A binder for this site faces a mixed chemical problem: the target sets greasy side chains on helices and strands close to acidic and basic ones. An antibody must cover the first kind while finding acceptable neighbours for the second. The target is a transcriptional regulator from Actinomycetota, possibly just one domain of it.

Target sequence: MVADDLIIGVDDGVVTRAGEPISLSRTEFRLLVELAVSEGRICSREHLLDRVWGYGYFGDSRIVDVHIRRLRTRVEADPANPRYVVTARGLGYRLAI

Starting antibody Fv: VH: EVQLLESGGGLVQPGGSLRLSCAASGFTLSRYMIGWVRQAPGKGLEWVSSIIVIINLTYYADSVKGRFTISRDNSKNTLYLQMNSLRAEDTAVYYCAKYGPGPNYGAIAYWGQGTLVTVSS VL: DIQMTQSPSSLSASVGDRVTITCRASQYIRNYLNWYQQKPGKAPKLLIYSASSLASGVPSRFSGSGSGTDFTLTISSLQPEDFATYYCQQGRDLTPTFGQGTKVEIK

The predicted pose of the binder on its target:
């Protein structure tokens, strides 16, 4: 299994893929961080909603799906066939590492 | 199993520099969140710095920003803390700290035994 | 930053006593609250994670409760080996913060 490195510089918010910088929105960045700290475990939509959008958010949890899709457009070579930000059908999302 | 072994502590004068090492075994450093927590003599625990290694995200307590740099060498499975412009208030035992997986990933499941840094003229 | 306030700062108790330590977060942290035990000259040891879950190898006399902002660590029957300082820590944010500690002394 061959994997590209993802590198984030905190001071400039830049993520790299295979050494090339990519730009993430604040929400996309926070999603990536939460998936990363979960160490490949499945994060439910409810978990991601709580950790990324926080206490007091009452909107539809499908906002998680929207931002996962956006995150994929930034970090995946082919967002339709994600290699890193993967769906665990019926359960949520995880970072494949 | 999981072991964290700190080294590099010692006596240094104010304004000096020191590099701490944490040799990790029982897990692959490149996949985890790990960092440094310190404890001044007779005081409580203070978080210093952490790295989310898989995405190379580093971050620091305000008290050490600009002076301390966390880094790692994945090939040696070793974490580092470069401490520059040291002050008397940096005197502490420095613990290497590995965050736990799963629902407790914000918890520090494994601690090294610590290495003492003394900053004194 | 989320500030964590422990109470009391110290207490004295006898073997067999029920001991209760409280921890308050400055903002809502749901159940992202952890407890540590530290004996003199030793590294901290994780006791409780996620407010109420016992870490591996921790005796059942230790229990944690609470959610939101107010949390409690309870030792149901204090043993001589429980003489230590206890810390709470929030794991809600990437920037962890610790309570000031509660020193438990045996009479």
């Amino acid at each position: 299994m061959v994997a590209d490195d993802l590198i984030i510089g905190v001071d400039d918010g830049v993520v790299t893929r295979a050494g090339e910088p990519i730009s993430l929105s604040r929400t996309e960045f926070r999603l990536l961080v939460e998936l990363a700290v979960s160490e490949g475990r499945i994060c439910s939509r409810e978990h991601l909603l709580d950790r990324v959008w926080g206490y007091g958010y009452f909107g539809d949890s499908r906002i998680v799906d929207v931002h996962i899709r956006r995150l994929r457009t930034r970090v995946e070579a082919d967002p339709a066939n994600p290699r890193y930000v993967v769906t665990a059908r019926g359960l949520g999302y995880r970072l494949a590492i | 199993e999981v072991q964290l072994l700190e080294s590099g502590g010692g006596l240094v004068q104010p304004g000096g520099s020191l590099r701490l090492s944490c040799a990790a075994s029982g897990f692959t450093l490149s996949r985890y969140m790990i960092g440094w927590v310190r404890q001044a003599p007779g005081k409580g625990l203070e978080w210093v710095s952490s790295i989310i290694v898989i995405i190379n995200l580093t971050y620091y307590a305000d008290s050490v920003k600009g002076r301390f740099t966390i880094s790692r060498d994945n090939s040696k499975n070793t974490l580092y803390l470069q401490m520059n412009s040291l002050r008397a208030e940096d005197t502490a035992v420095y613990y290497c700290a590995k965050y736990g997986p799963g629902p407790n990933y914000g918890a520090i499941a494994y601690w090294g035994q610590g290495t003492l840094v003394t900053v004194s003229s | 930053d989320i500030q964590m306030t422990q109470s009391p700062s110290s207490l004295s108790a006898s073997v067999g006593d029920r001991v209760t330590i409280t921890c308050r977060a400055s903002q809502y942290i749901r159940n992202y609250l952890n407890w540590y035990q530290q004996k003199p000259g030793k590294a901290p040891k994780l006791l409780i994670y996620s407010a109420s879950s016992l870490a591996s190898g921790v005796p059942s006399r230790f229990s944690g409760s609470g959610s939101g902002t107010d949390f409690t660590l309870t030792i149901s029957s204090l043993q001589p080996e429980d003489f230590a300082t206890y810390y709470c820590q929030q794991g809600r944010d990437l920037t962890p913060t610790f309570g000031q500690g509660t020193k438990v002394e045996i009479k």

All structures and outcomes here are predicted by a model, and none is measured. Binder residues are marked HC (heavy chain) or LC (light chain) and numbered sequentially along each chain; unmarked residues belong to the target. Each round modifies the baseline, the best design so far.

## Round 1: HC 32

HC Tyr32, in CDR-H1, rests against Glu39. Does HC p.Tyr32Ala bind better or worse than the baseline?

Better, the model predicts, and it becomes the baseline. Alanine hardly reaches Glu39, but HC Lys98 now forms a salt bridge with it, HC Pro101 meets Arg41, and HC Ile54 meets Leu95. Removing the ring probably lets these residues settle closer.

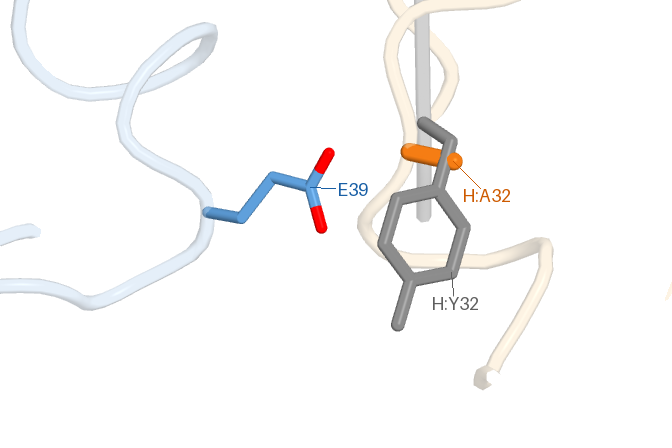
HC p.Tyr32Ala beside Glu39, with the old side chain gray, the new one orange and target residues blue. Dashes in these pictures mark polar contacts in a single prediction; only those that persist from model to model count as bonds in the text.

## Round 2: LC 32 and 92

LC Tyr32 hydrogen-bonds to Asp50 and leans on Arg51, which also bonds to the backbone of LC Arg92. Is LC p.Tyr32Arg/p.Arg92Asp an upgrade or a downgrade?

A large predicted downgrade. LC Arg32 brings positive charge near Arg51, and LC Asp92 makes no lasting contact. Repulsion and lost hydrogen bonds may both contribute.

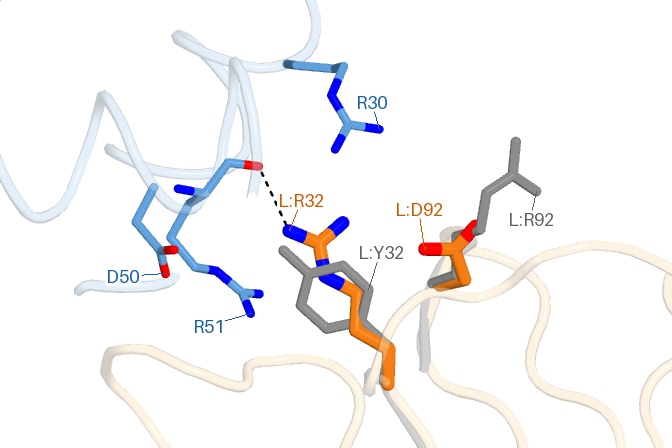
LC p.Tyr32Arg/p.Arg92Asp near target Arg30, Asp50 and Arg51, with the old binder overlaid on the new pose.

## Round 3: HC 56

HC Asn56, in CDR-H2, has no consistent partner. Does HC p.Asn56Phe gain affinity?

No, predicted affinity falls. Phenylalanine only grazes Ile8, so it may leave a greasy ring exposed for little return.

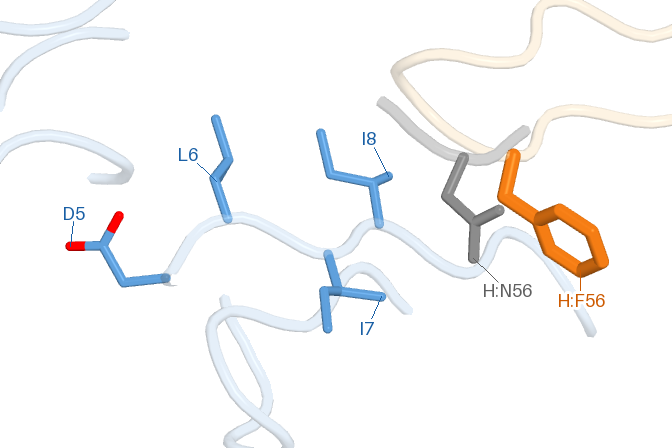
HC p.Asn56Phe with Asp5, Leu6, Ile7 and Ile8.

## Round 4: LC 91

LC Gly91, in CDR-L3, just brushes Arg51. Would LC p.Gly91Glu bind more tightly or more weakly?

Far more weakly, by prediction. Glutamate does form a salt bridge with Arg51, but HC Pro101 loses Arg41. Fitting a side chain here may shift the binder at a cost the bridge cannot repay.

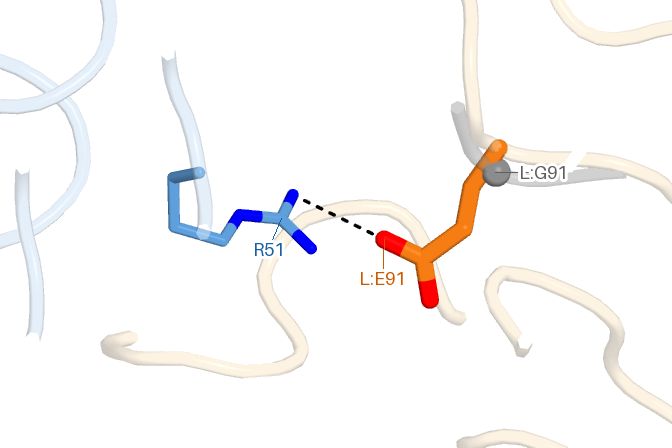
LC p.Gly91Glu and Arg51, with the old binder overlaid on the new pose.

## Round 5: HC 55 and LC 28

HC Ile55 nestles among Ile8, Leu32, Val33 and Ala36, while LC Tyr28 lies against Tyr55. Is HC p.Ile55Lys/LC p.Tyr28Ser a step up or down?

A steep predicted step down. The model cannot place this variant reliably, so its contacts are unknown. Charge in a greasy patch is a plausible cause, but so is the lost aromatic ring.

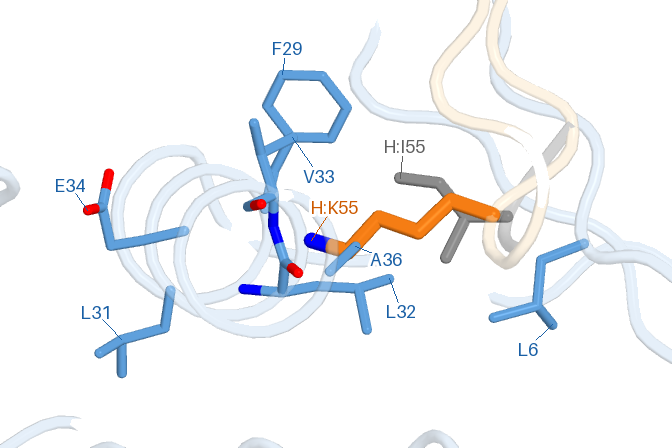
HC p.Ile55Lys near Leu32, Val33 and Ala36, with the variant overlaid on the earlier pose.

## Round 6: HC 54

HC Ile54 touches Ala36, Leu95 and Ile97. Does HC p.Ile54Val raise affinity?

No, computed affinity is about the same, and isoleucine stays. Valine reaches the same partners, suggesting that the extra carbon is dispensable.

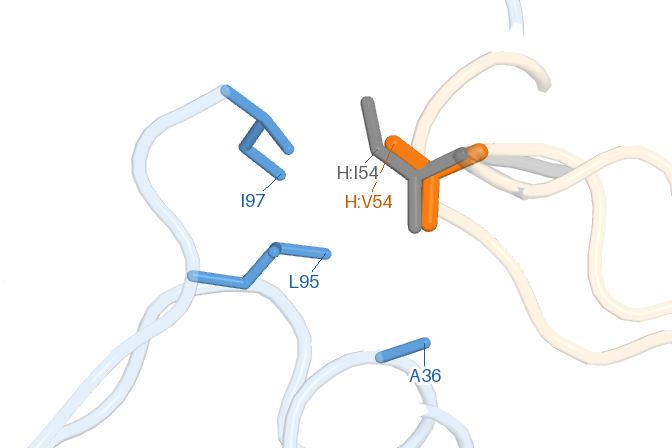
HC p.Ile54Val with Ala36, Leu95 and Ile97.

## Round 7: HC 57 and LC 32

HC Leu57 sits against Phe29, and LC Tyr32 holds Asp50 and Arg51. Does HC p.Leu57Asn/LC p.Tyr32Trp bind better or worse?

Worse; modelled binding drops. Asparagine touches Ile8 instead of Phe29. Tryptophan covers Asp50 and Arg51 but lacks the hydrogen bond. Either loss could be responsible.

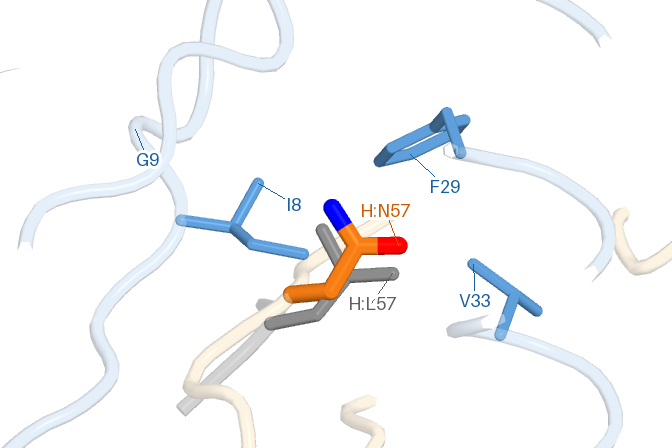
HC p.Leu57Asn with Ile8, Gly9, Phe29 and Val33.

## Round 8: HC 105

HC Tyr105, in CDR-H3, lies across Glu34, Val37 and Arg51, hydrogen-bonding to the last. Is HC p.Tyr105Arg an upgrade or a downgrade?

A predicted upgrade, and the new baseline. Arginine forms a salt bridge with Glu34, still touches Val37 and Arg51, and bonds to Arg51 through its backbone. HC Pro101 also gains Ser38. Pairing with the acid apparently outweighs the like charge of Arg51.

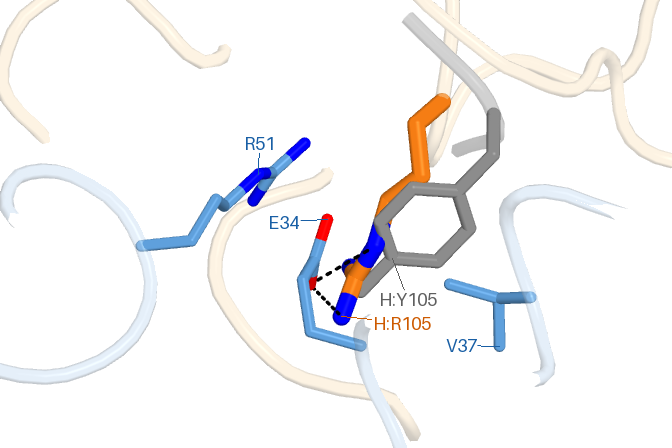
HC p.Tyr105Arg with Glu34, Val37 and Arg51.

## Round 9: LC 28

LC Tyr28, in CDR-L1, rests on Tyr55. Is LC p.Tyr28Phe an affinity-gaining replacement?

No, predicted affinity barely moves, so tyrosine remains. Phenylalanine keeps the contact, implying that the hydroxyl adds little.

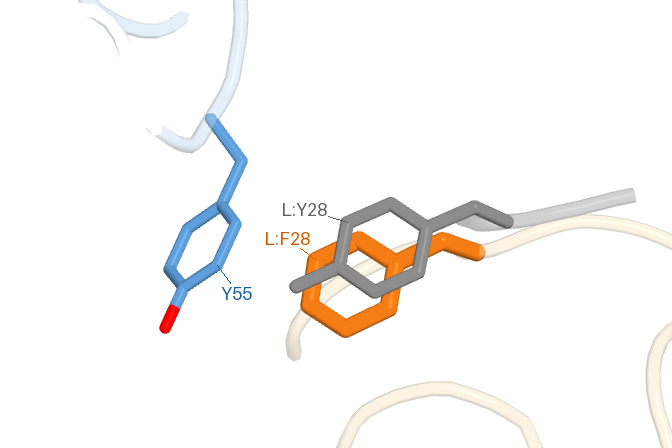
LC p.Tyr28Phe beside Tyr55.

## Round 10: LC 32

LC Tyr32 still bonds to Asp50 and presses on Arg51. Would LC p.Tyr32Val strengthen or weaken binding?

It greatly weakens predicted binding. Valine loses Asp50 and scarcely reaches Arg51, whose charge now lies near LC Arg30. HC Arg105 loses Val37 and its backbone bond, and HC Pro101 loses Ser38. The tyrosine seems to steady contacts well beyond its own.

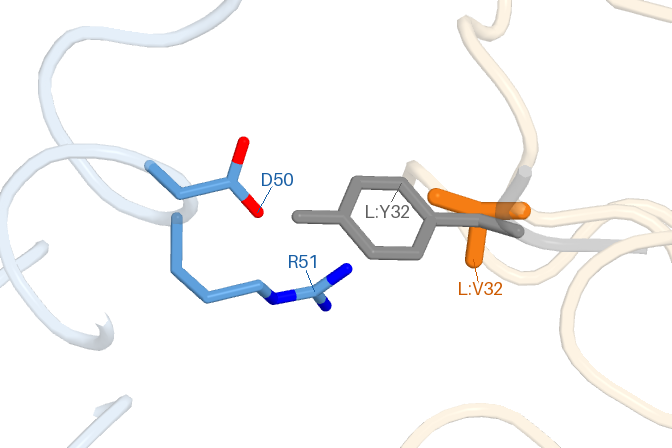
LC p.Tyr32Val with Asp50 and Arg51.

## Round 11: HC 33

HC Met33, in CDR-H1, contacts Val37. Is HC p.Met33Phe a step up or down?

Neither; the model sees a sideways move, and methionine stays. Phenylalanine keeps Val37 and adds a backbone hydrogen bond to Glu39, without evident benefit. Either hydrophobic side chain appears adequate.

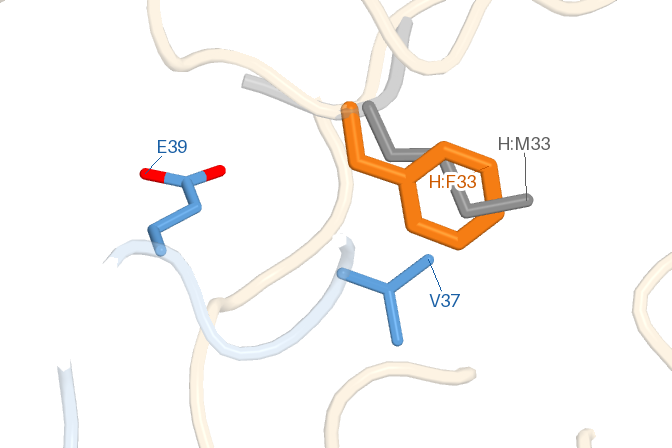
HC p.Met33Phe with Val37 and Glu39.

## Round 12: HC 31 and 109

HC Arg31 lies against Ile97, while HC Ala109, in CDR-H3, has no regular target contact. Does HC p.Arg31Ile/p.Ala109Asp gain affinity?

Yes, predicted affinity improves, and both replacements join the baseline. Isoleucine keeps the Ile97 contact and may suit that greasy partner better. Aspartate finds no steady partner but could influence the loop, so neither replacement can take sole credit.

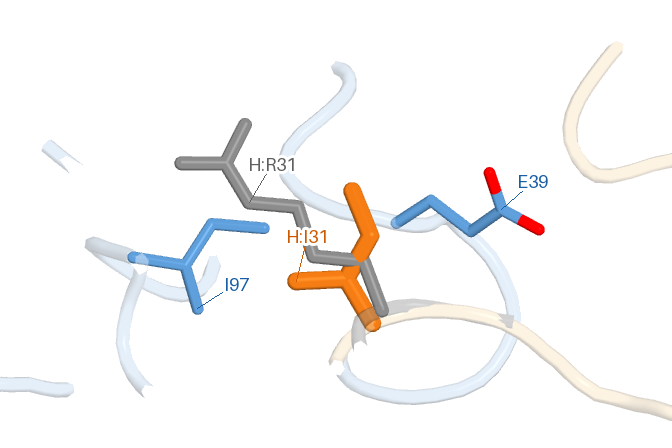
HC p.Arg31Ile with Glu39 and Ile97.

## Round 13: LC 94

LC Leu94, in CDR-L3, covers Val33. Does LC p.Leu94Arg bind better or worse?

Worse, by prediction. Arginine gains a salt bridge with Glu34 and touches Val37, but both it and LC Arg92 sit near the like charge of Arg51. HC Met33 loses Val37, HC Ile55 loses Val33, and HC Pro101 loses Ser38. With HC Arg105 already serving Glu34, another cation probably crowds the site.

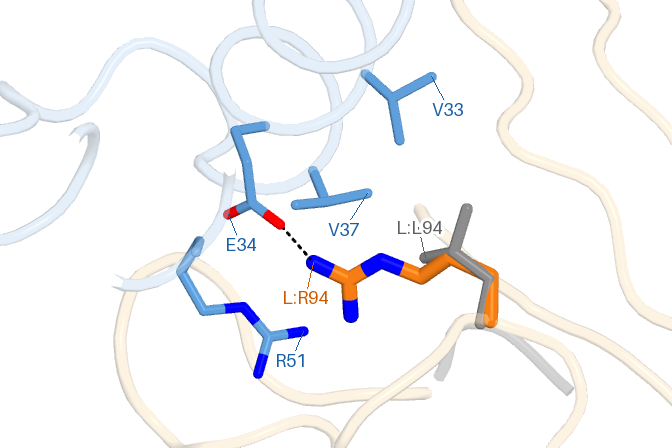
LC p.Leu94Arg with Val33, Glu34, Val37 and Arg51.

## Round 14: HC 105

HC Arg105 pairs with Glu34 and touches Val37 and Arg51. Is HC p.Arg105His an upgrade or a downgrade?

A computed downgrade. Histidine touches all three and hydrogen-bonds to Glu34 and Arg51, but makes no salt bridge. Since tyrosine also trails arginine, positive charge looks like the advantage here.

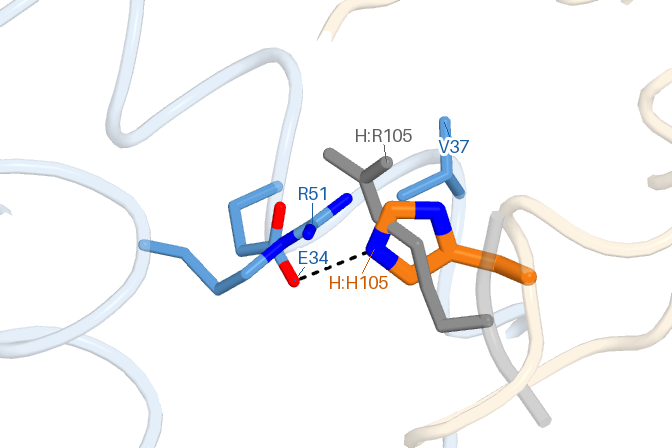
HC p.Arg105His with Glu34, Val37 and Arg51.

## Round 15: LC 32

LC Tyr32 offers its hydroxyl to Asp50 and its ring to Arg51. Does LC p.Tyr32His raise affinity?

No, predicted affinity is essentially unchanged, and tyrosine is kept. Histidine hydrogen-bonds to both residues and lies against Arg51, although LC Arg30 loses its packing with Asp50. A ring that bonds to Asp50 seems to be what counts, something arginine, tryptophan and valine do not supply in these models.

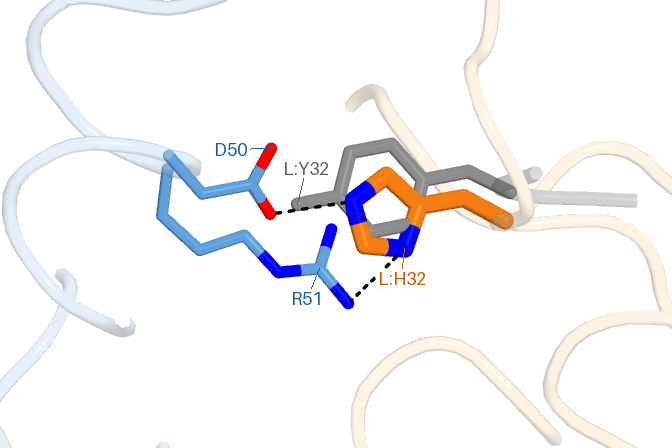
LC p.Tyr32His with Asp50 and Arg51.

## Round 16: HC 57 and 99

HC Leu57 touches Val10 and Phe29, while HC Tyr99, in CDR-H3, skims Glu39. Would HC p.Leu57Arg/p.Tyr99Phe bind more tightly or more weakly?

More weakly, the model predicts. Arginine keeps Phe29 but loses Val10, and phenylalanine still only skims Glu39. As in round 7, a polar residue may fit HC 57 poorly, though neither round tests that alone.

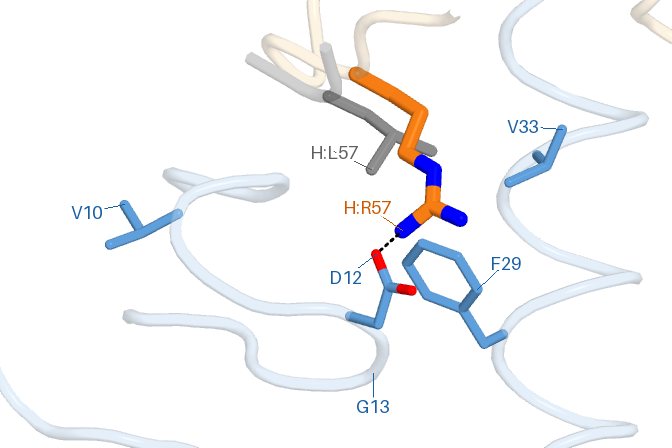
HC p.Leu57Arg with Val10, Asp12, Gly13, Phe29 and Val33.

## What the target wants

The best design is the round 12 baseline, HC p.Arg31Ile/p.Tyr32Ala/p.Tyr105Arg/p.Ala109Asp. It has a confidently modelled interface and is predicted to bind far better than the starting antibody.

Final sequence: VH: EVQLLESGGGLVQPGGSLRLSCAASGFTLSIAMIGWVRQAPGKGLEWVSSIIVIINLTYYADSVKGRFTISRDNSKNTLYLQMNSLRAEDTAVYYCAKYGPGPNRGAIDYWGQGTLVTVSS VL: DIQMTQSPSSLSASVGDRVTITCRASQYIRNYLNWYQQKPGKAPKLLIYSASSLASGVPSRFSGSGSGTDFTLTISSLQPEDFATYYCQQGRDLTPTFGQGTKVEIK

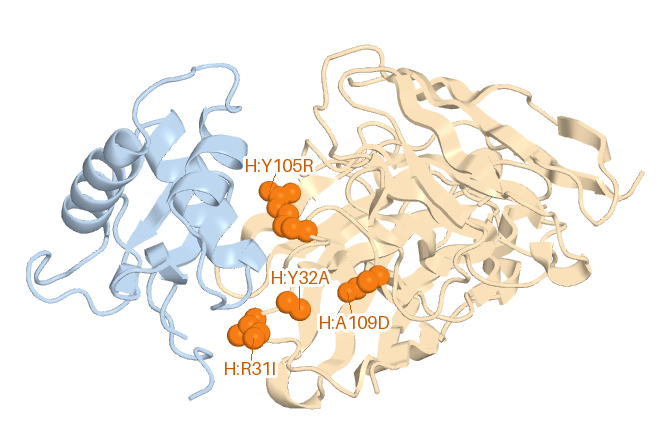
The final complex, with the target pale blue, the binder pale orange and side chains that differ from the start as orange spheres.

The predictions favor hydrophobic side chains at HC 31, 33, 52, 54, 55 and 57 and LC 94, covering Val10, Phe29, Val33, Ala36, Val37, Leu95 and Ile97. Valine serves at HC 54 and phenylalanine at HC 33, while the evidence for HC 31, 55 and 57 comes only from paired replacements, and HC 52 is untested.

Around the charges, they favor arginine at HC 105 for Glu34, a small residue at HC 32 with HC Lys98 reaching Glu39, and tyrosine or histidine at LC 32 for Asp50 and Arg51. LC Arg30 also pairs with Asp50, and the backbones of LC Gly91 and LC Arg92 hold Arg51.

They disfavor phenylalanine at HC 56, valine at LC 32, glutamate at LC 91 and arginine at LC 94. The last two show that a new salt bridge can be a poor trade when the surrounding packing is lost.